# Shaping an antibody interface against a DUF1574 family protein

A lysine stood at the centre of the site, a positive charge on a stretch of helix lined with acidic side chains. It belonged to the target, a DUF1574 family protein from Parabacteroides goldsteinii, against which an antibody Fv was varied round by round. All structures and binding outcomes described here were computed, not measured.

Target sequence: LETCHRNMIRRWVLSLHKIIQFCEDKQIQLILVTTPTWHSYYEHLDKHQLDQLLSTAKELDNNHENVFYFNFLKDDRFNDNDFKDGDHLSEDGAEKFTKILKDSIKHKLDIEL

Starting antibody: VH: EVQLVESGGGLVQPGGSLRLSCAASGFDVSSYRMHWVRQAPGKGLEWVASIWWSAGYTYYADSVKGRFTISADTSKNTAYLQMNSLRAEDTAVYYCARESGYSDPSDSTLYWGQGTLVTVSS VL: DIQMTQSPSSLSASVGDRVTITCRASQSKGNDVAWYQQKPGKAPKLLIYSASYLESGVPSRFSGSRSGTDFTLTISSLQPEDFATYYCQQNLLKHITFGQGTKVEIK

Modelled complex:
């Protein structure tokens, strides 16, 4: 079971590397995003698998000049009213997220969107 | 509250070994990139090693490759630096550091322990 | 290899002076530079993250900026507690790189 999970993550990372290489070849900035979820949702996720996924995404950011990872999974700027269910933003939540994401990208990459 | 407490420093002869420990509280070492950074007396900061336990990555500065091993024991919430074949130039205060978290706006910044002194001398 | 070339290596200044410290990165990724203050016998303390953002609890006389691969730490009006050594830092391509440090001394 643990070996099966490691193989799935390995295949996911290999697929991302192909996308990253394509973006590098075309001089495209690649932005990876983990969207916010309500605490009841992320508190029920398998912690080990979640940590592996999130840390792998951040490592891709660290190791590639054109990759930028933004993780909002547990971002406390989002509250009950921002979600229609545990893993989906409401209309107001999505507007809020879009503004936060734009500001984060502007700051990190020094570009206007 | 986030705390990092280093231990295991001391006086050792050239060629000897030491194991440093970094006991963490307020967060899980498995969820953050952990680092060792050293500072020789009167000198600047030098990165030594990194571990990202959940992703399975370790990295080493060229000056310590093959001699030092970074590891972690998640059940004890502790990171380690095993230092072998020690040389006089390894004499330094060794700091344990945690990198900023996954969703932290302060990307790739460090939060430091207080350090432990390693002296390599005859 | 990524290098952070920090200048000056030391400076002397009086209380109230404006102080500027520069790091040139041989390679940079966005605004991923941090600044640390270190006093003798103590661990480094984070001042500025992401080139220009002030860490919580850090006085507003500290500021950071970027121009290309040049990153700057400014202390607008030096205070007695600001005499320390300052380091820039970048984490890129599997390594953490520090500048050589700038010692700020009382004149």
């Amino acid at each position: 079971l643990e070996t099966c999970h490691r193989n799935m993550i390995r295949r996911w990372v290999l697929s991302l590397h192909k996308i990253i290489q394509f973006c590098e070849d075309k001089q495209i900035q690649l932005i990876l995003v983990t969207t916010p979820t309500w605490h009841s949702y992320y508190e029920h996720l398998d912690k080990h698998q979640l940590d592996q996924l999130l840390s792998t995404a951040k490592e891709l950011d660290n190791n590639h000049e054109n990759v930028f990872y933004f993780n909002f999974l547990k971002d406390d700027r989002f509250n009950d009213n921002d979600f229609k269910d545990g893993d989906h933003l409401s209309e107001d939540g999505a507007e809020k997220f879009t503004k936060i994401l734009k500001d984060s990208i502007k700051h990190k990459l020094d570009i206007e969107l | 509250e986030v705390q990092l407490v280093e231990s295991g420093g001391g006086l050792v002869q050239p060629g000897g070994s030491l194991r440093l420990s970094c006991a963490a509280s307020g967060f899980d070492v498995s969820s953050y990139r952990m680092h060792w950074v050293r500072q020789a007396p009167g000198k600047g900061l030098e990165w030594v090693a990194s571990i990202w336990w959940s992703a399975g990555y370790t990295y080493y500065a060229d000056s310590v490759k093959g001699r030092f091993t970074i590891s972690a024991d998640t059940s004890k919430n502790t990171a380690y630096l095993q230092m072998n074949s020690l040389r006089a130039e390894d004499t330094a205060v060794y700091y344990c550091a945690r990198e900023s978290g996954y969703s932290d706006p302060s990307d790739s910044t460090l939060y430091w322990g207080q350090g432990t002194l390693v002296t390599v001398s005859s | 290899d990524i290098q952070m070339t920090q200048s000056p290596s030391s400076l002397s200044a009086s209380v109230g002076d404006r102080v500027t410290i520069t790091c040139r990165a041989s390679q940079s990724k966005g605004n991923d530079v941090a600044w640390y203050q270190q006093k003798p016998g103590k661990a480094p303390k984070l001042l500025i993250y992401s080139a220009s953002y002030l860490e919580s609890g850090v006085p507003s006389r500290f500021s950071g900026s970027r121009s290309g691969t040049d990153f700057t730490l400014t202390i607008s009006s030096l205070q007695p507690e600001d005499f320390a050594t300052y380091y820039c830092q970048q984490n890129l391509l599997k390594h953490i790189t520090f500048g050589q440090g700038t010692k700020v001394e009382i004149k």

Antibody residues carry the prefix H: or L: for the heavy or light chain, while target residues, such as that central Lys58, carry none. Numbering is sequential along each chain and follows no antibody scheme.

## Round 1

The first changes were H:S31N and H:Y102Q. In CDR-H1, H:Ser31 had hydrogen-bonded to Lys47 and Asp51, while H:Tyr102 in CDR-H3 lay against Leu54, Ser55 and Asn71.

Predicted binding was reduced, and the starting design remained the running best. The variant could not be placed reliably on the target. Losing an aromatic face over Leu54 may have mattered, but the two changes were not separated.

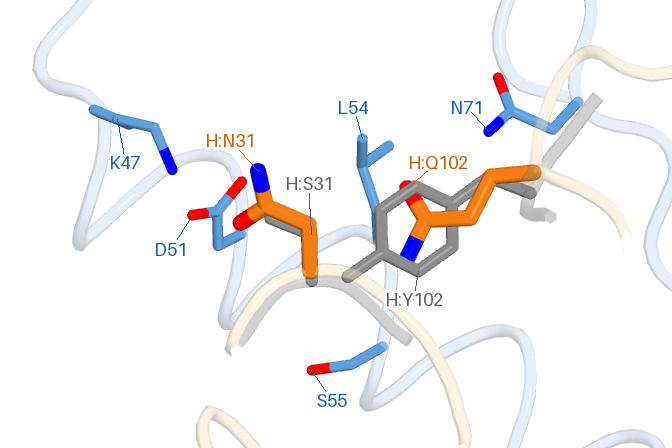
H:Y102Q and H:S31N are shown near Lys47, Asp51 and Leu54, with old side chains gray, new ones orange and target residues blue. These views use one predicted model apiece and draw its polar contacts as dashes; the text counts only contacts that most of the models share.

## Round 2

L:K29Y and L:D32Y put two tyrosines into CDR-L1. L:Lys29 had formed a salt bridge with Asp61 and hydrogen bonds to the backbone of Asp61, His64 and Val67. L:Asp32 had paired with Lys108, close to the like charge of Asp61.

The modelled interface deteriorated sharply, leaving no dependable pose. A lysine ammonium group can donate to several carbonyls at once, an arrangement that tyrosine probably could not reproduce.

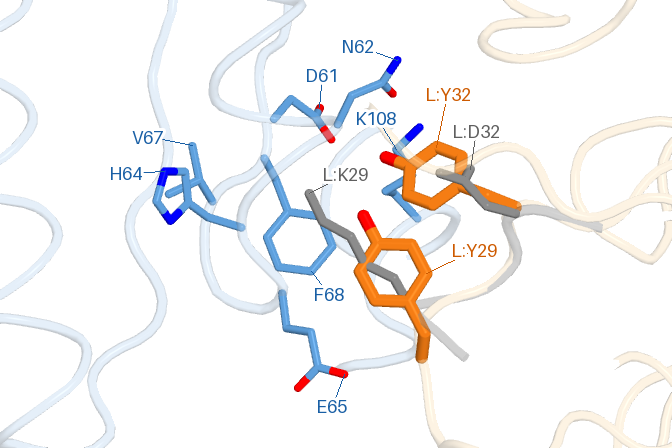
L:K29Y and L:D32Y are overlaid on the earlier pose beside Asp61, His64, Val67 and Lys108.

## Round 3

This round combined H:Y57N, H:S100Q, L:Q27H and L:N31W. H:Tyr57 had rested on Glu59, and L:Asn31 had hydrogen-bonded to the backbone of His107 and Lys108. L:Gln27 only grazed Glu65, and H:Ser100 had no lasting contact.

The variant was a far poorer predicted binder. Its placement was too uncertain for contacts to explain why, although tryptophan may have been too bulky for the close approach to the target backbone.

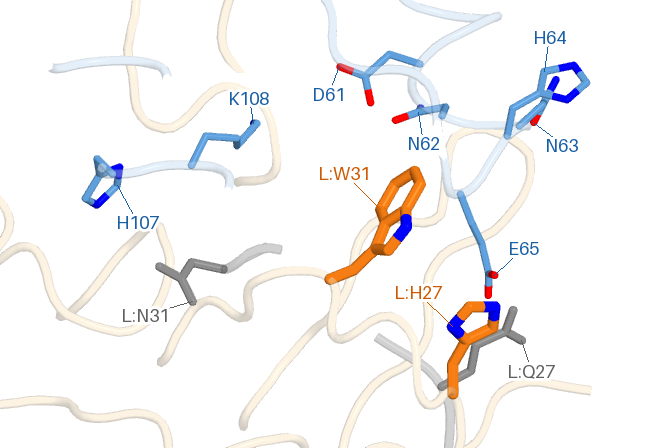
L:N31W and L:Q27H are superimposed on the earlier pose near Glu65, His107 and Lys108.

## Round 4

L:Q27Y and L:K29M replaced the glutamine at the edge of Glu65 and the lysine that engaged Asp61 and the neighbouring backbone.

The pair ranked far lower and gave no trustworthy pose. Methionine has roughly the reach of lysine but neither its charge nor its hydrogen-bond donors. Together with round 2, this suggested that the site needed an ammonium group, though L:Lys29 was never changed alone.

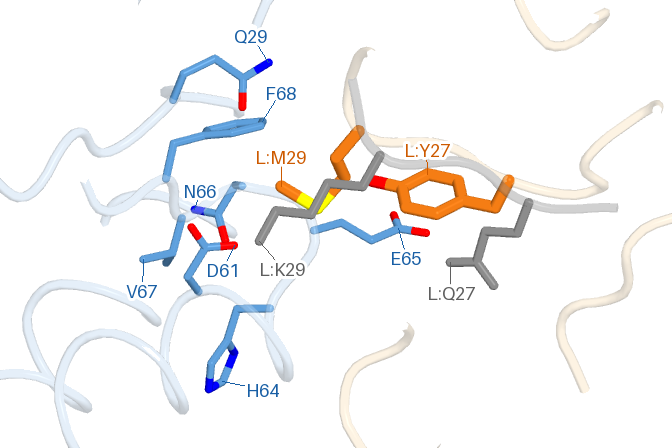
L:K29M and L:Q27Y are laid onto the earlier pose with Asp61, His64, Glu65 and Val67.

## Round 5

H:W52Y was made together with L:L93K. In CDR-H2, H:Trp52 had covered Ser55 and Lys58. In CDR-L3, L:Leu93 had touched Asn63 and shared a backbone hydrogen bond with Asn62.

Predicted binding was improved, and both changes entered the running best. H:Tyr52 lay against Ser55, Lys58 and Glu59. L:Lys93 formed a salt bridge with Asp61 and bonded to the backbone of Asp61, His64 and Val67, while L:Lys29 gave up its bonds to Asp61. The same site may have been easier to reach from CDR-L3, but the tyrosine could also have contributed.

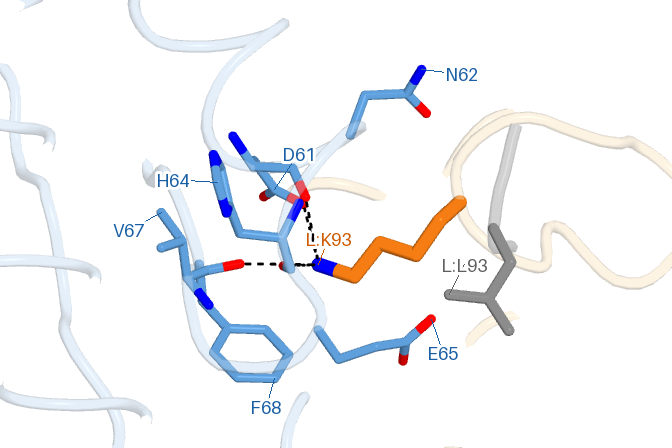
L:L93K is shown among Asp61, His64 and Val67, with the old binder laid onto the new pose.

## Round 6

The next changes were H:S31T, H:S54A, H:Y57I and L:S52T. H:Ser31 had bonded to Lys47 and Asp51, H:Ser54 had met Asp51, and H:Tyr57 had leaned on Glu59. L:Ser52 only brushed His107.

This design ranked far below the running best. H:Ile57 still touched Glu59, but neither threonine held a steady contact, and H:Ala54 scarcely reached the helix. The backbone hydrogen bond from H:Ala55 to Ser55 also disappeared. A loosened polar grip on the helix was the likely cost.

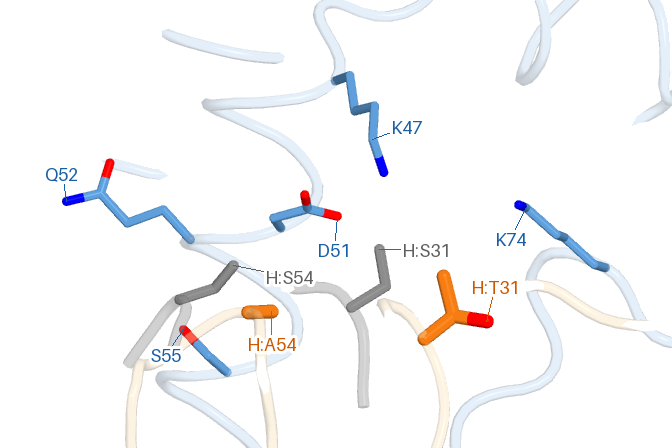
H:S54A and H:S31T appear beside Lys47, Asp51, Gln52 and Ser55.

## Round 7

H:Y59K and L:K94T altered two residues facing the end of the helix. H:Tyr59 had hydrogen-bonded to Glu59, Asn62 and Asn63. L:Lys94 had touched Asn63 and bonded to Asn62 through its own backbone.

Predicted binding was greatly reduced, and no reliable pose emerged. Although lysine complements Glu59 in charge, its flexible chain may have been a poor substitute for a hydroxyl held in place by a rigid ring.

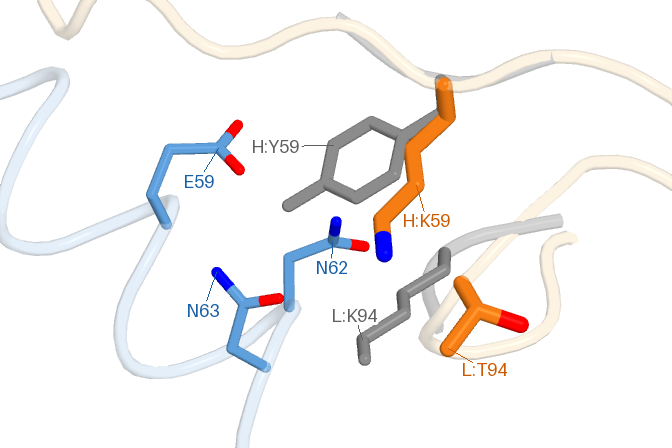
H:Y59K and L:K94T are overlaid on the earlier pose at Glu59, Asn62 and Asn63.

## Round 8

H:S31T was now made alone, adding a methyl group to the residue that bonded to Lys47 and Asp51.

The modelled interface deteriorated severely. H:Thr31 touched Asp51 but made neither hydrogen bond. The salt bridge from H:Arg33 to Glu59 and the bond from H:Ala55 to Ser55 were also lost, although H:Glu99 gained a salt bridge with Lys58. Branching probably kept the hydroxyl from its former position, and this change could have accounted for much of round 6.

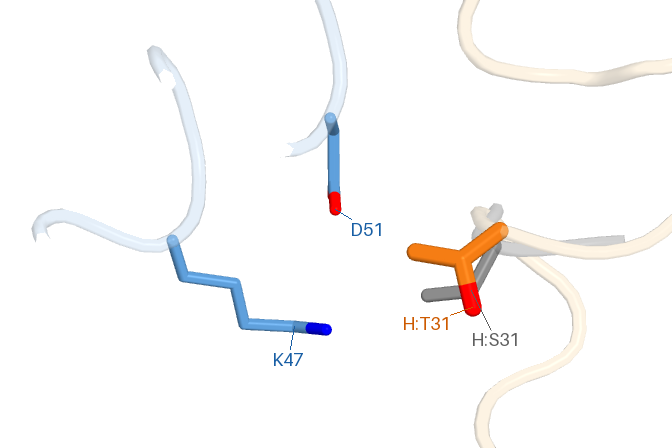
H:S31T is shown with Lys47 and Asp51.

## Round 9

H:S31G removed the same serine's side chain, and with it the hydroxyl facing Lys47 and Asp51.

The result was a poorer predicted binder. The antibody shifted, H:Gly31 only skimmed Ser55, and H:Ser54 and H:Ala55 lost contacts with the helix. Since asparagine, threonine and glycine had all appeared in lower-ranking designs, the position seemed to favor a small, unbranched hydrogen-bonding group.

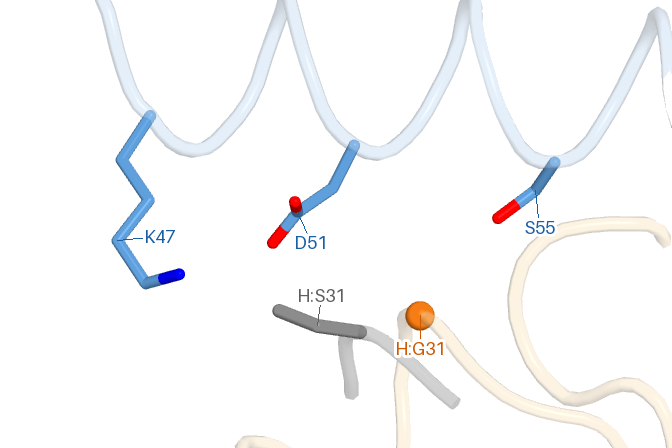
H:S31G is drawn next to Lys47, Asp51 and Ser55.

## Round 10

In CDR-H3, H:D104G replaced an aspartate that had made only glancing contact with Asn71.

Predicted binding was essentially unchanged, and the change was not carried forward. Glycine touched Asn71 just as lightly, suggesting that the carboxylate contributed little in this pose.

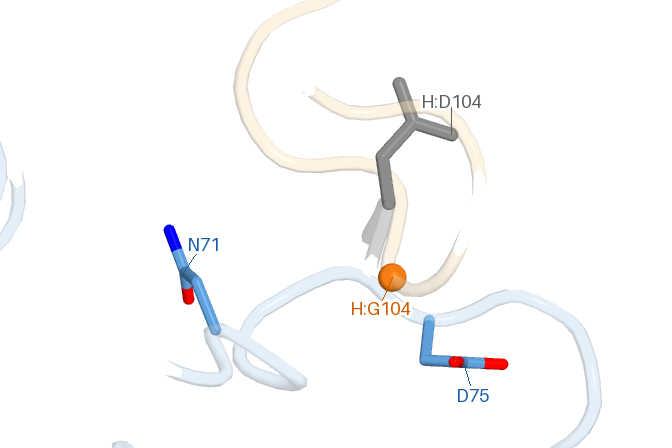
H:D104G appears near Asn71 and Asp75.

## Round 11

H:R33Y exchanged the CDR-H1 arginine, which had formed a salt bridge with Glu59, for a neutral aromatic residue.

The design ranked lower. H:Tyr33 lay against Lys58 and hydrogen-bonded to Glu59 and Asn62, and new salt bridges appeared elsewhere. However, H:Tyr52 left Lys58, and H:Ala55 lost its bond to Ser55. The added contacts apparently did not repay the loss of the original charge pair and the disturbance of CDR-H2.

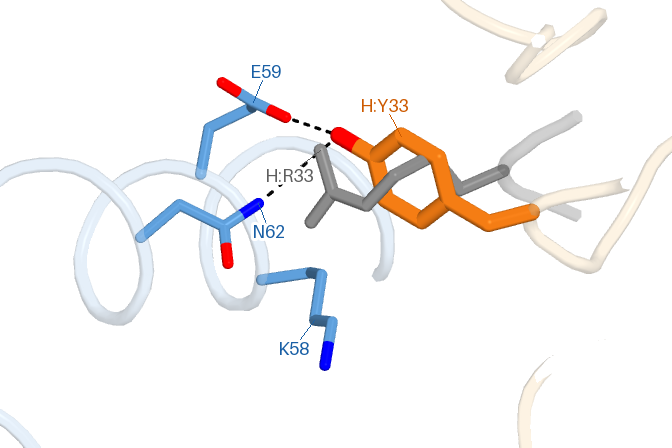
H:R33Y is shown against Lys58, Glu59 and Asn62.

## Round 12

Four changes came together: H:S54L, H:G101L, H:D104V and L:K94N. H:Ser54 had touched Asp51, H:Gly101 had no stable contact, and H:Asp104 grazed Asn71. L:Lys94 had engaged Asn62 and Asn63.

The modelled interface improved, and all four joined the running best. In a shifted pose, H:Leu101 nestled against Asp51, Leu54, Ser55 and Lys58, with its backbone bonded to Asn71. H:Leu54 met Gln52, H:Val104 met Asp75, and L:Asn94 brushed Asn62. H:Asp28 moved from Lys47 to His48, and H:Ser31 also released Lys47. Filling the space over Leu54 with a nonpolar side chain was a plausible source of the gain, but no variant isolated it.

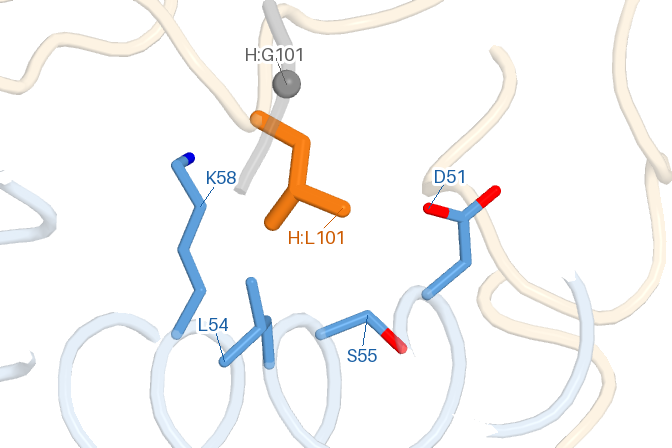
H:G101L is shown with Asp51, Leu54, Ser55 and Lys58, with the old binder superimposed on the new pose.

## Round 13

H:R33A, H:Y52N, H:V104L and L:N31S spanned the interface. H:Arg33 had paired with Glu59, and H:Tyr52 had lain along the helix, bonding to Ser55 and the backbone of Thr56. H:Val104 had touched Asp75, and L:Asn31 had hydrogen-bonded to His107.

A much poorer predicted binder resulted. H:Leu104 still reached Asp75, but H:Ala33 lost contact, H:Asn52 kept only Glu59, and L:Ser31 merely grazed Lys108. Shortening three engaged side chains probably cost more than new CDR-L1 contacts with Leu109 and Asp110 could return.

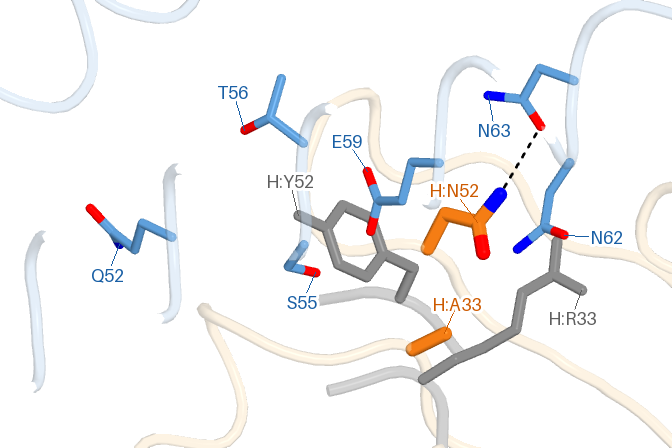
H:Y52N and H:R33A are drawn beside Ser55, Thr56, Glu59 and Asn62.

## Round 14

L:D32Y was made on its own. By this stage L:Asp32, once paired with Lys108, scarcely reached it.

The variant was a better predicted binder and became the running best. L:Tyr32 rested against Lys108, which also gained a salt bridge with H:Asp107 and a hydrogen bond to the backbone of L:Asn31. The ring probably steadied the lysine's aliphatic chain while leaving its charge available to other partners. The same change had appeared in round 2, where the loss of L:Lys29 or the different surroundings may have hidden any benefit.

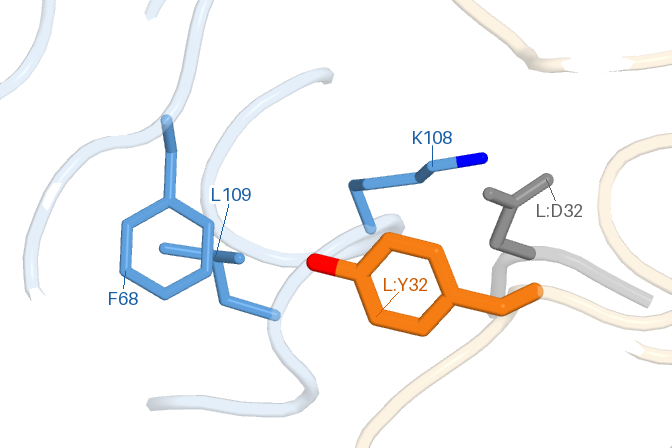
L:D32Y appears with Phe68, Lys108 and Leu109.

## Round 15

This round brought H:L54P, H:Y59K, H:D107G and L:K29L. H:Leu54 had leaned on Gln52, H:Tyr59 had bonded to Asn63, and H:Asp107 had paired with Lys108. L:Lys29 now only brushed Leu109.

Predicted binding was sharply reduced. H:Lys59 and L:Leu29 made no lasting contact, while H:Pro54 and H:Gly107 touched the target only faintly. H:Tyr52 also lost its bond to the Ser55 backbone. Proline may have distorted CDR-H2, compounding the loss of a salt bridge and a hydrogen bond.

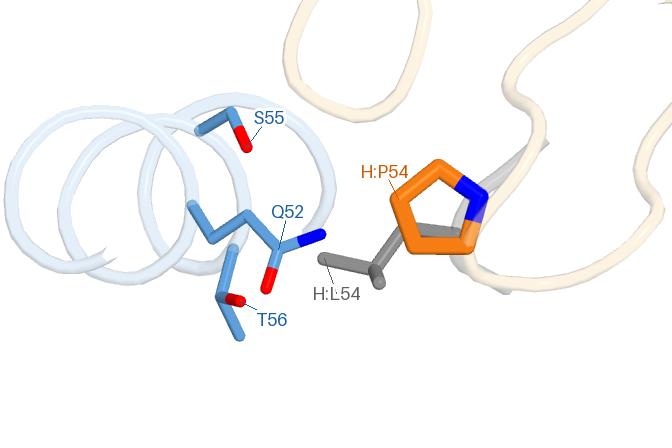
H:L54P is shown near Gln52, Ser55 and Thr56.

## Round 16

In CDR-L2, L:Y53H substituted a smaller ring for the tyrosine that had lain against His107.

The variant ranked lower, so the tyrosine stayed. L:His53 held no steady contact, probably because it was too short. Heavy-chain contacts also rearranged, with H:Tyr52 gaining a bond to Thr56 and H:Arg33 losing its salt bridge with Glu59.

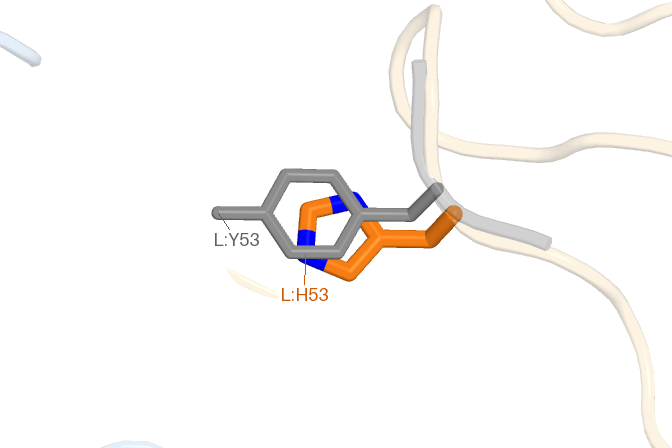
L:Y53H is shown with the old binder laid onto the new pose and no target residue near enough to draw.

## What the predictions favored

The best design overall came from round 14. It carried H:W52Y, H:S54L, H:G101L, H:D104V, L:D32Y, L:L93K and L:K94N, ranked far higher than the start, and had a confidently modelled interface.

Final antibody: VH: EVQLVESGGGLVQPGGSLRLSCAASGFDVSSYRMHWVRQAPGKGLEWVASIYWLAGYTYYADSVKGRFTISADTSKNTAYLQMNSLRAEDTAVYYCARESLYSVPSDSTLYWGQGTLVTVSS VL: DIQMTQSPSSLSASVGDRVTITCRASQSKGNYVAWYQQKPGKAPKLLIYSASYLESGVPSRFSGSRSGTDFTLTISSLQPEDFATYYCQQNLKNHITFGQGTKVEIK

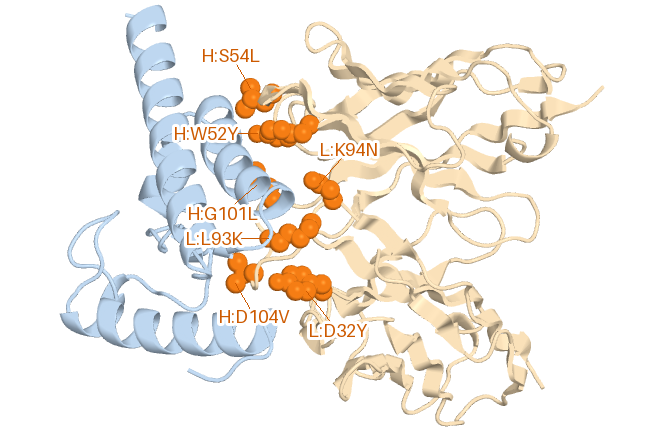
The whole final complex is shown with the target pale blue, the binder pale orange and the changed side chains as orange spheres.

Along the central helix, the predictions favored a small serine at H:31, tyrosines at H:52 and H:59, and complementary charges, with H:Arg33 facing Glu59 and H:Glu99 facing Lys58. H:Leu101 and H:Tyr102 covered Leu54, while H:Leu54 and H:Val104 added nonpolar contacts nearby. Of these, only H:Ser31 and H:Arg33 were supported by single changes.

At the end of the helix, the preferred designs offered a lysine to Asp61 and the backbone of Asp61, His64 and Val67, first from L:29 and later from L:93. Near the target's C-terminus, they set tyrosines at L:32 and L:53 against Lys108 and His107, backed by hydrogen bonds from L:Asn31 and the negative charge of H:Asp107.

The predictions argued against branching or removing the side chain at H:31, trading the arginine at H:33 for a neutral residue, and shrinking the ring at L:53. Less directly, they disfavored lysine at H:59, proline at H:54 and the loss of asparagine at L:31.